Substitutions at the interface between a minibinder and cytochrome c

The starting design was a helical minibinder of 67 residues, lying against a largely helical surface of its target, a cytochrome c from Alphaproteobacteria. All structures and binding effects described here were computed, not measured.

Target sequence: MSYCTILPQLIAAALFLLGPSPAFAEELALPPGAETAGNALPGEIMLRAAPLMQAGRGDEATFWFYAGQLRWRSRLNGGPAQDPTGEPALFSSLFETLGPPINNWAFGDIPKLERTIDAVLLWDAHYPDPSLDPVVHERMRAGLRDLRDQIGREAGMIRAERASRGLENR

Starting design: MDYEKEAKKVAKENGYSEKQQKDFAKFVLKKAKESASDEKDLEKKLKKYIKKYGSWFPYIAPELLAE

Predicted structure:
């Protein structure tokens, strides 16, 4: 049935043209493994950042650090009550271990950090975790958007503060 | 007002870890003290900064960035 086959192809083409520009989507190439990470536990996602950071792949490490945080905060805040010495303690430990080196790297290039946060939000929307409470998860997503907007507004001040401390500004 | 209770409420709503809840309360108090002109203004600033920072603070925890 040619009409049925042609119509879905035209709708798909129209949706492609109406979405983010092809150049923008191509610049937001997701890190390797992003296509299958939507089903991973947030701790597994966040842990991907560690070897990448150690290998000098800071932008990839930044992506996984924020992606894992987004999902884990949604899970911990929206799920059943948890033993505070279990998963919440693991999240706190990983954040304290990974956060300082990754954020020190990431804030060295504010435009890149903003694009990384956008990529995380696009990844999250394209590969959703259906186990998360949608109201809670939207709140966590809004917080990440607020971060992106805040660092964009204050980029000059952030760069000046980093320079005064002898930190890298790329 | 009981700013620690309000900060804990915001922290819980935004998925903070227990460490982050403590750090948020310290951060908000530090920021409010740096800008407040008197104790009445301090309370106003605490409420303002709990709202301003509560949604995004846990992603970066500023004290950790100083390292």
């Amino acid at each position: 049935m040619s009409y049925c086959t042609i119509l879905p192809q035209l709708i798909a083409a129209a949706l492609f043209l109406l979405g983010p520009s092809p150049a923008f989507a191509e610049e937001l190439a997701l890190p390797p493994g992003a296509e299958t990470a939507g089903n991973a536990l947030p701790g597994e996602i966040m842990l991907r950042a560690a070897p990448l950071m150690q290998a000098g792949r800071g932008d990839e490490a930044t992506f996984w650090f924020y992606a894992g945080q987004l999902r884990w905060r949604s899970r911990l805040n929206g799920g059943p009550a948890q033993d505070p010495t279990g998963e919440p303690a693991l999240f706190s430990s990983l954040f304290e271990t990974l956060g300082p080196p990754i954020n020190n790297w990431a804030f060295g290039d504010i435009p890149k950090l903003e694009r990384t946060i956008d990529a995380v939000l696009l990844w999250d929307a394209h590969y959703p975790d259906p186990s998360l409470d949608p109201v809670v998860h939207e709140r966590m997503r809004a917080g990440l958007r607020d971060l992106r907007d805040q660092i964009g507004r204050e980029a000059g001040m952030i760069r000046a503060e980093r320079a005064s401390r002898g930190l890298e500004n790329r | 007002m009981d700013y620690e209770k309000e900060a804990k409420k915001v922290a819980k709503e935004n998925g903070y870890s227990e460490k982050q809840q403590k750090d948020f309360a310290k951060f908000v108090l530090k920021k409010a003290k740096e800008s407040a002109s008197d104790e009445k203004d301090l309370e106003k600033k605490l409420k303002k900064y709990i709202k301003k920072y509560g949604s995004w603070f846990p992603y970066i925890a500023p004290e950790l960035l100083a390292e």

The binder's fourth helix and the preceding loop supplied most of the packing. Trp56 lay against the target's Asp146, Leu147 and Gln150, Tyr59 sat among its Tyr66, Gln69, Arg73, Leu144 and Leu147, and Ile60 met its Phe107 and Leu147. The first two helices added polar contacts with the target's Arg73, Asn77, Glu96 and Arg139. Each mutant was made from, and compared with, the template, meaning the best design up to that point.

1. K12S+K19S replaced Lys12, which grazed the target's Asn77, and Lys19, which formed a salt bridge with its Glu96. Computed binding went down, and the starting design remained the template. The mutant could not be placed reliably on the target. Serine cannot supply a salt bridge, which may have mattered, although the two substitutions were not separated.

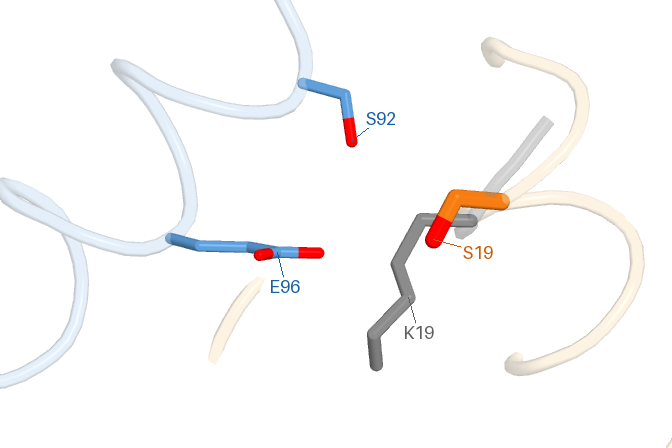
K19S, overlaid on the template's pose, is shown near Ser92 and Glu96, with the old side chain gray, the new one orange and target residues blue. Each close-up shows one of several predicted models, with close polar atoms joined by dashes; the text follows the consensus of the predictions, so the two can differ.

2. N14L+S17D altered Asn14, which had a backbone hydrogen bond with the target's Arg73, and Ser17, a loop residue just reaching its Ser92. Computed binding was essentially unchanged, so the template was kept. Leu14 only brushed the target's Arg139 and Met140, and Asp17 stayed peripheral. Elsewhere, Lys52 gained a salt bridge to the target's Glu154 while Pro58 stopped packing against its Arg73, changes that perhaps offset each other.

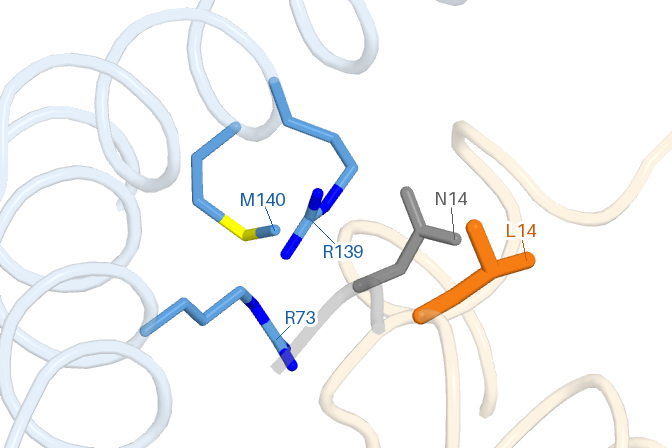
N14L is shown with the target's Arg73, Arg139 and Met140.

3. E13M+G15D changed the end of the first helix, where Glu13 made backbone hydrogen bonds with the target's Asn77 and Arg139, and Gly15 lightly touched its Arg73, Asn77, Phe91 and Met140. The pair lowered computed binding and was discarded. No dependable pose emerged, but a loop passing so near the target may have had little room for a charged side chain in place of glycine.

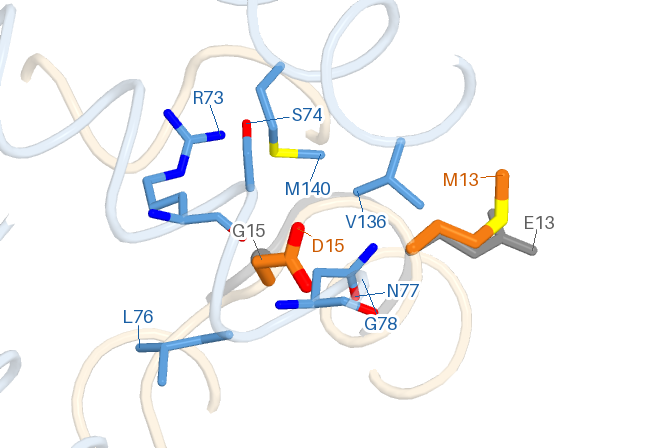
G15D and E13M are overlaid on the template's pose near the target's Arg73, Asn77 and Met140.

4. I60V+E67L shortened Ile60, which rested on the target's Phe107 and Leu147, and replaced the terminal Glu67, which had no stable partner. Computed binding went up sharply, and this mutant became the template. Val60 kept the same hydrophobic partners, while Leu67 packed against the target's Glu161. Lys52 also gained a salt bridge to the target's Glu154, and Tyr59 exchanged its Leu147 for Gly143. Removing a negative charge near Glu161 plausibly helped, though valine may share the credit.

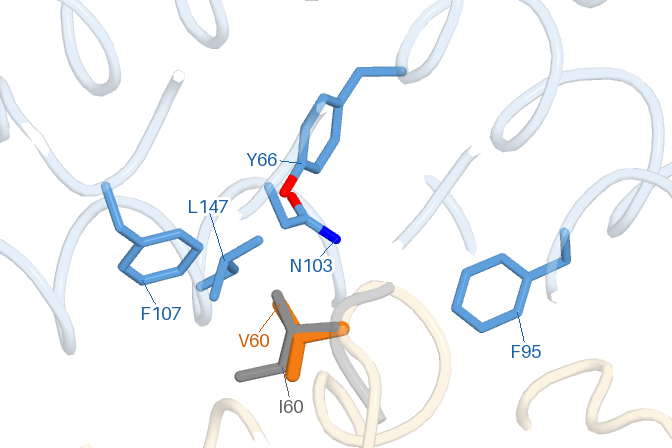
I60V is shown with the target's Tyr66, Phe107 and Leu147.

5. W56S+E63Y removed the indole lying across the target's Asp146, Leu147 and Gln150, along with a fourth-helix glutamate that scarcely reached its Arg165. Computed binding fell, and neither substitution was retained. Ser56 still touched Asp146 and Leu147 and hydrogen-bonded to Gln150. Tyr63 packed against the target's Asn103, Asn104 and Phe107 and hydrogen-bonded to its Arg162. Losing the broad tryptophan surface probably outweighed these additions.

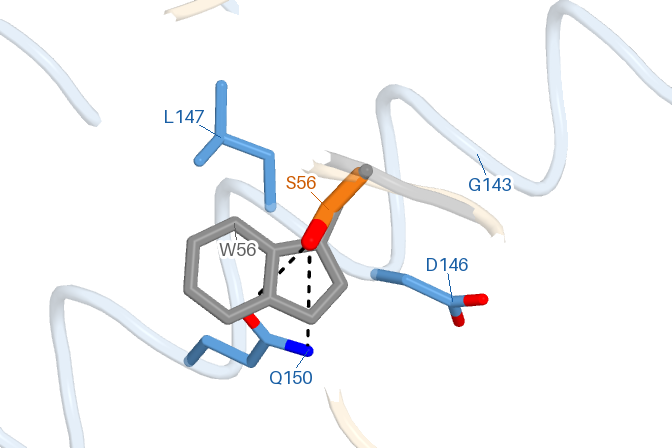
W56S is shown beside the target's Gly143, Asp146, Leu147 and Gln150.

6. E13R+K19T reversed the charge of Glu13, which had a backbone hydrogen bond with the target's Arg139, and replaced Lys19, which leaned on its Glu96. A large fall in computed binding followed, leaving the template in place. The mutant's position was uncertain. Repulsion between the new arginine and Arg139 is one possible cause, and threonine's poor fit to a helix is another.

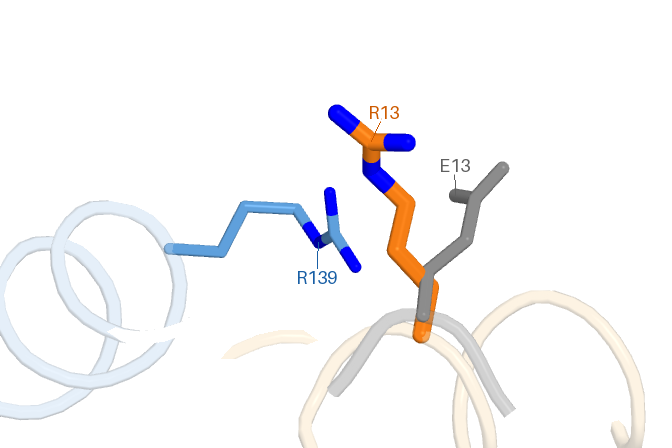
E13R is overlaid on the template's pose beside the target's Arg139.

7. W56Q+L67E exchanged the tryptophan covering the target's Asp146, Leu147 and Gln150, and returned Leu67, next to its Glu161, to glutamate. Computed binding went down, and the mutant was set aside. Gln56 held only Gln150, and Glu67 found no lasting partner. The binder also lost its salt bridge to the target's Glu154 and its hydrogen bonds to Arg139 and Asp146. Reduced nonpolar packing at either substituted site could account for the decline.

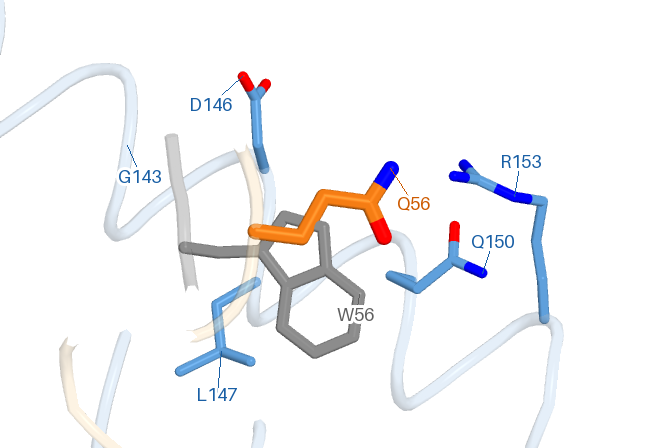
W56Q is shown with the target's Asp146, Leu147, Gln150 and Arg153.

8. W56S+P58N again took the indole away from the patch around the target's Leu147, and changed Pro58, which met its Arg73 through packing and a backbone hydrogen bond. With computed binding going down, the template stood. Asn58 preserved the proline's contacts and Ser56 hydrogen-bonded to the target's Gln150, but the binder's Gln20 lost its bond to Arg73. New polar contacts apparently could not replace the tryptophan, although asparagine may have carried its own cost.

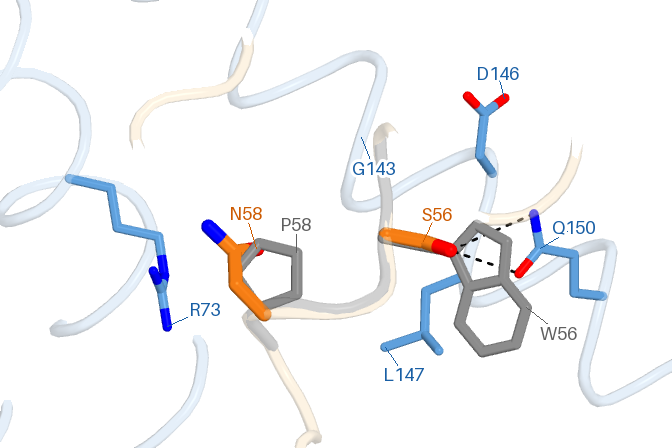
W56S and P58N are shown with the target's Arg73, Asp146, Leu147 and Gln150.

9. P58L+L67E replaced the proline beside the target's Arg73 and the leucine against its Glu161. The result was lower computed binding, and both substitutions were dropped. Leu58 reproduced the proline's packing and backbone bond, whereas Glu67 hardly reached Glu161. Like charges at the terminus offer a plausible explanation, without excluding a penalty for added bulk at position 58.

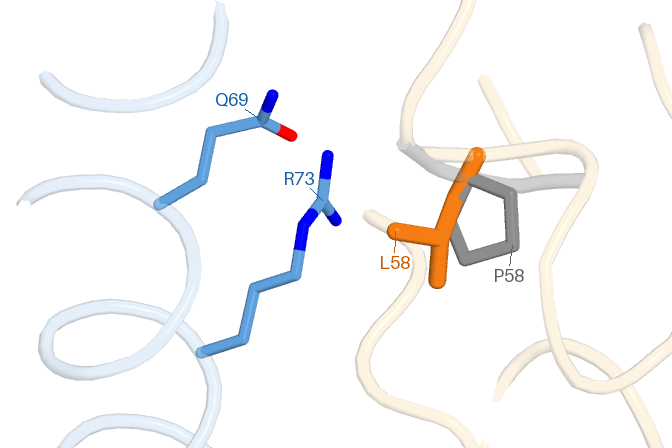
P58L is shown next to the target's Gln69 and Arg73.

10. N14W+L67Q enlarged Asn14, by now only skimming the target's Arg139 and Met140, and made polar the terminal residue that rested on its Glu161. Computed binding dropped steeply, and the template was unchanged. Without a trustworthy pose, contacts could not explain the result. Crowding by the indole and loss of leucine packing were both possible.

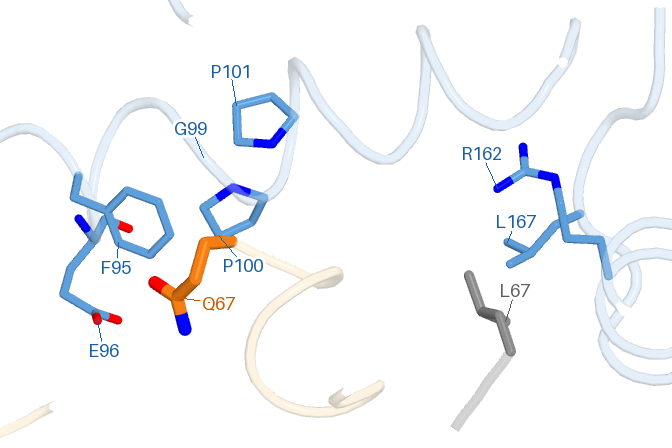
L67Q is overlaid on the template's pose near the target's Pro100, Arg162 and Leu167.

11. W56D+L67A substituted Trp56, which lay on the target's Asp146, Leu147 and Gln150, and trimmed Leu67, which touched its Glu161. This mutant showed much lower computed binding and was rejected. No reliable placement was found. Both substitutions removed nonpolar surface, and an aspartate at position 56 would be expected to repel the target's Asp146.

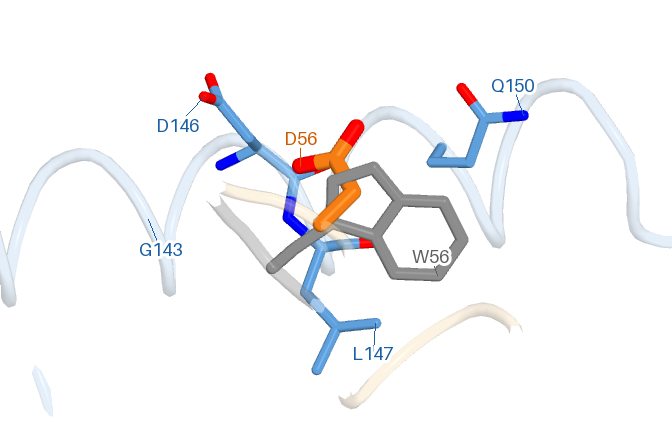
W56D is overlaid on the template's pose beside the target's Asp146, Leu147 and Gln150.

12. Q20E+E63Y changed Gln20, a second-helix residue hydrogen-bonded to the target's Arg73, and Glu63, marginally in contact with its Arg165. Computed binding rose greatly, making this the new template. Glu20 formed a salt bridge with Arg73, while Tyr63 lay against the target's Asn103, Asn104 and Phe107 and hydrogen-bonded to its Arg162. Charge pairing and aromatic packing seemingly outweighed the loss of some contacts, including that of Lys19 with the target's Glu96. Tyr63 had found the same partners in mutant 5, but this time Trp56 was present and Glu20 accompanied it.

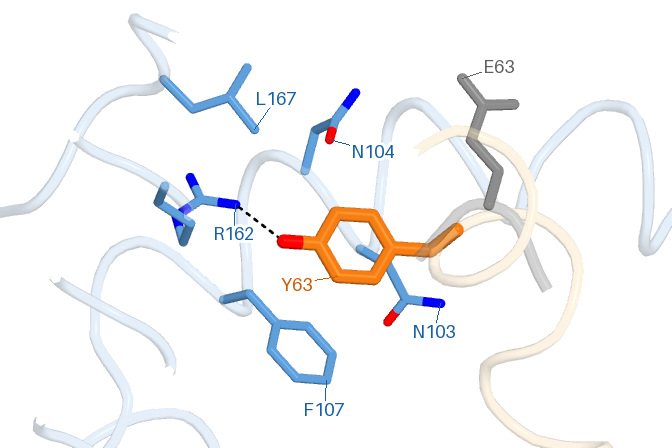
E63Y is shown with the target's Asn103, Asn104, Phe107 and Arg162, with the old binder overlaid on the new pose.

13. S55Y+P58Q replaced Ser55, which touched and hydrogen-bonded to the target's Asp146, and Pro58, which retained a backbone bond with its Arg73. Computed binding declined, so the template was retained. Tyr55 packed against Asp146 without the hydrogen bond. Gln58 added packing and hydrogen bonding to Arg73, but Tyr59 lost contact with the target's Tyr66. A small hydroxyl side chain may suit the aspartate better, or the larger residues may have disturbed the seating of Tyr59.

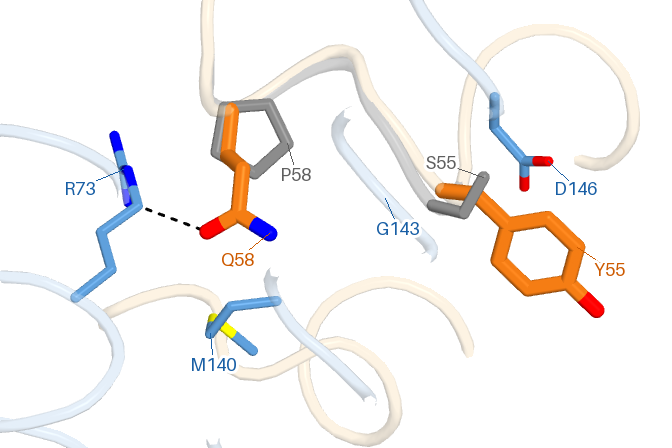
P58Q and S55Y are shown with the target's Arg73, Met140, Gly143 and Asp146.

14. P62W+Y63S altered neighbours in the fourth helix: Pro62, set against the target's Phe95, Glu96 and Pro100, and Tyr63, engaged with its Asn103, Asn104, Phe107 and Arg162. Computed binding went far down, and the pair was not kept. Trp62 still met Phe95 and Pro100, but Ser63 only grazed Asn103 and Phe107 and had no bond to Arg162. A ring at position 62 apparently could not stand in for one at 63, and may itself have fitted poorly.

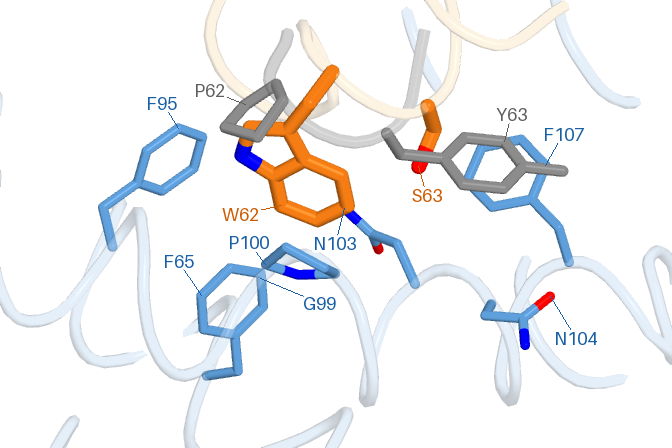
Y63S and P62W are shown with the target's Phe95, Pro100, Asn103, Asn104 and Phe107.

15. W56G+L67E removed the side chain spanning the target's Asp146, Leu147 and Gln150, and replaced Leu67, which in this template had packing and a backbone hydrogen bond with its Arg165. The fall in computed binding was large, and the template stayed. Gly56 made only faint contact with the target's Gly143 and Leu147, and Glu67 had no persistent partner. Loss of nonpolar packing was again the likely cause.

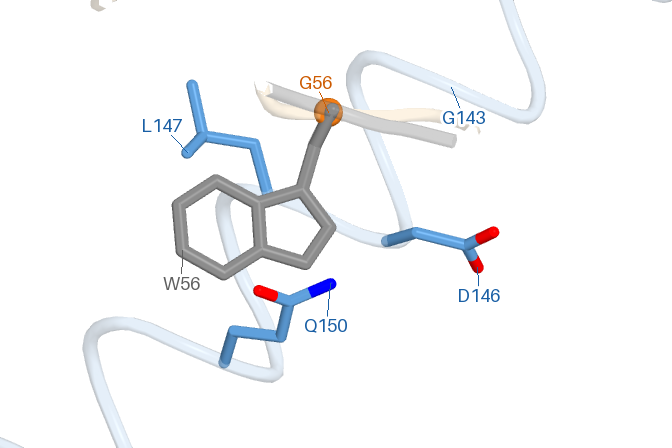
W56G is shown beside the target's Gly143, Asp146, Leu147 and Gln150.

16. Y59F+Y63F removed the hydroxyl groups from Tyr59, hydrogen-bonded to the backbone of the target's Met140, and Tyr63, hydrogen-bonded to its Arg162. Computed binding went down sharply, so both tyrosines were kept. The phenylalanines preserved the packing, except against the target's Tyr66, yet neither hydrogen bond survived. This suggests that at least one hydroxyl was important, without establishing which.

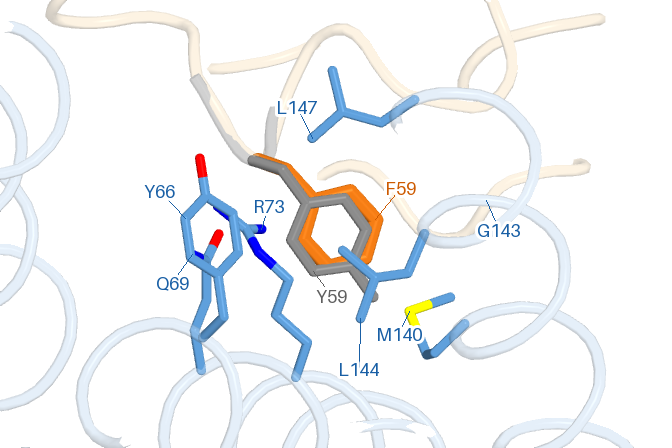
Y59F is shown among the target's Tyr66, Gln69, Arg73, Met140 and Leu144.

17. K52Q+S55A neutralized Lys52 in the third helix, which lay along the target's Gln150 and paired with its Glu154, and removed the Ser55 hydroxyl beside its Asp146. Computed binding was much reduced, and the mutant was discarded. Gln52 scarcely reached the lysine's partners, and Ala55 touched Asp146 without the serine's hydrogen bond. These acidic target residues probably favor a positive charge or a hydrogen-bond donor opposite them.

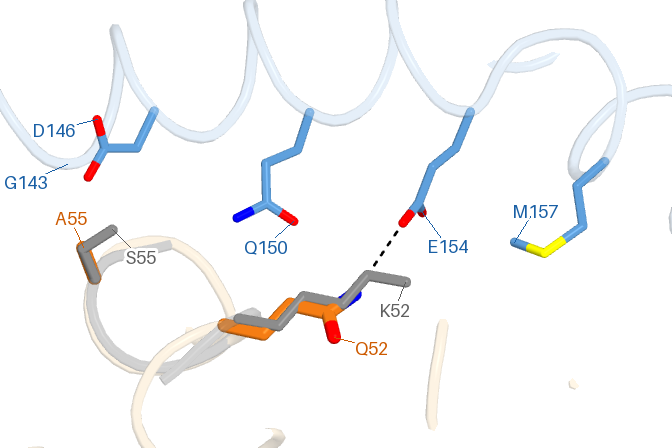
S55A and K52Q are shown with the target's Asp146, Gln150 and Glu154.

18. Y16F+P58G changed Tyr16, a loop residue with no consistent target contact, and Pro58, linked by a backbone hydrogen bond to the target's Arg73. Computed binding went up, and both substitutions were carried forward. Phe16 packed against Arg73, Gly58 kept the backbone bond, and Tyr59 gained packing with the target's Met140. Removing the proline ring may have made room for the phenyl ring beside the arginine, but neither substitution was tested alone.

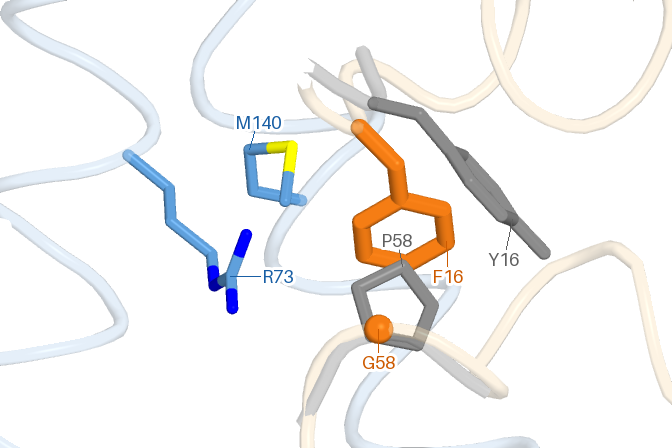
P58G and Y16F are shown with the target's Arg73 and Met140.

The best design overall was mutant 18, which carried Y16F+Q20E+P58G+I60V+E63Y+E67L. Its computed binding was far above that of the starting design, and its interface was predicted with confidence.

Final design: MDYEKEAKKVAKENGFSEKEQKDFAKFVLKKAKESASDEKDLEKKLKKYIKKYGSWFGYVAPYLLAL

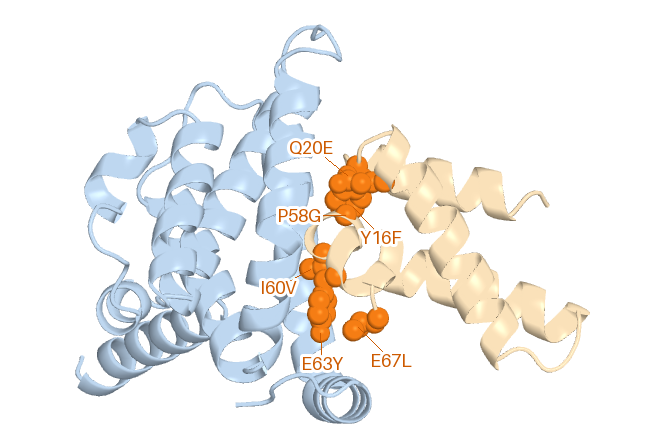
The final complex is shown with the target pale blue, the binder pale orange and the side chains that differ from the start as orange spheres.

Because substitutions came in pairs, the preferences of single positions remain inferences. The predictions favored an aromatic core: tryptophan at binder position 56 over the target's Leu147, tyrosine at 59 bonded to the backbone of its Met140, and tyrosine at 63 reaching its Phe107 and Arg162. Smaller nonpolar residues completed the packing, with Val60 against the target's Phe107 and Leu147, Pro62 against its Phe95 and Pro100, and Leu67 along its Arg165.

Around that core, the predictions favored complementary polar groups, with Glu20 facing the target's Arg73, Lys52 its Glu154 and Ser55 its Asp146. The target's Arg73 was also well served by phenylalanine at binder position 16 combined with glycine at 58. The predictions argued against shrinking Trp56, stripping the hydroxyls from both Tyr59 and Tyr63, or placing an acidic or polar residue at 67. Mutants with asparagine, leucine or glutamine at 58, or with Arg13, Trp14 or Asp15 around the end of the first helix, likewise had lower computed binding.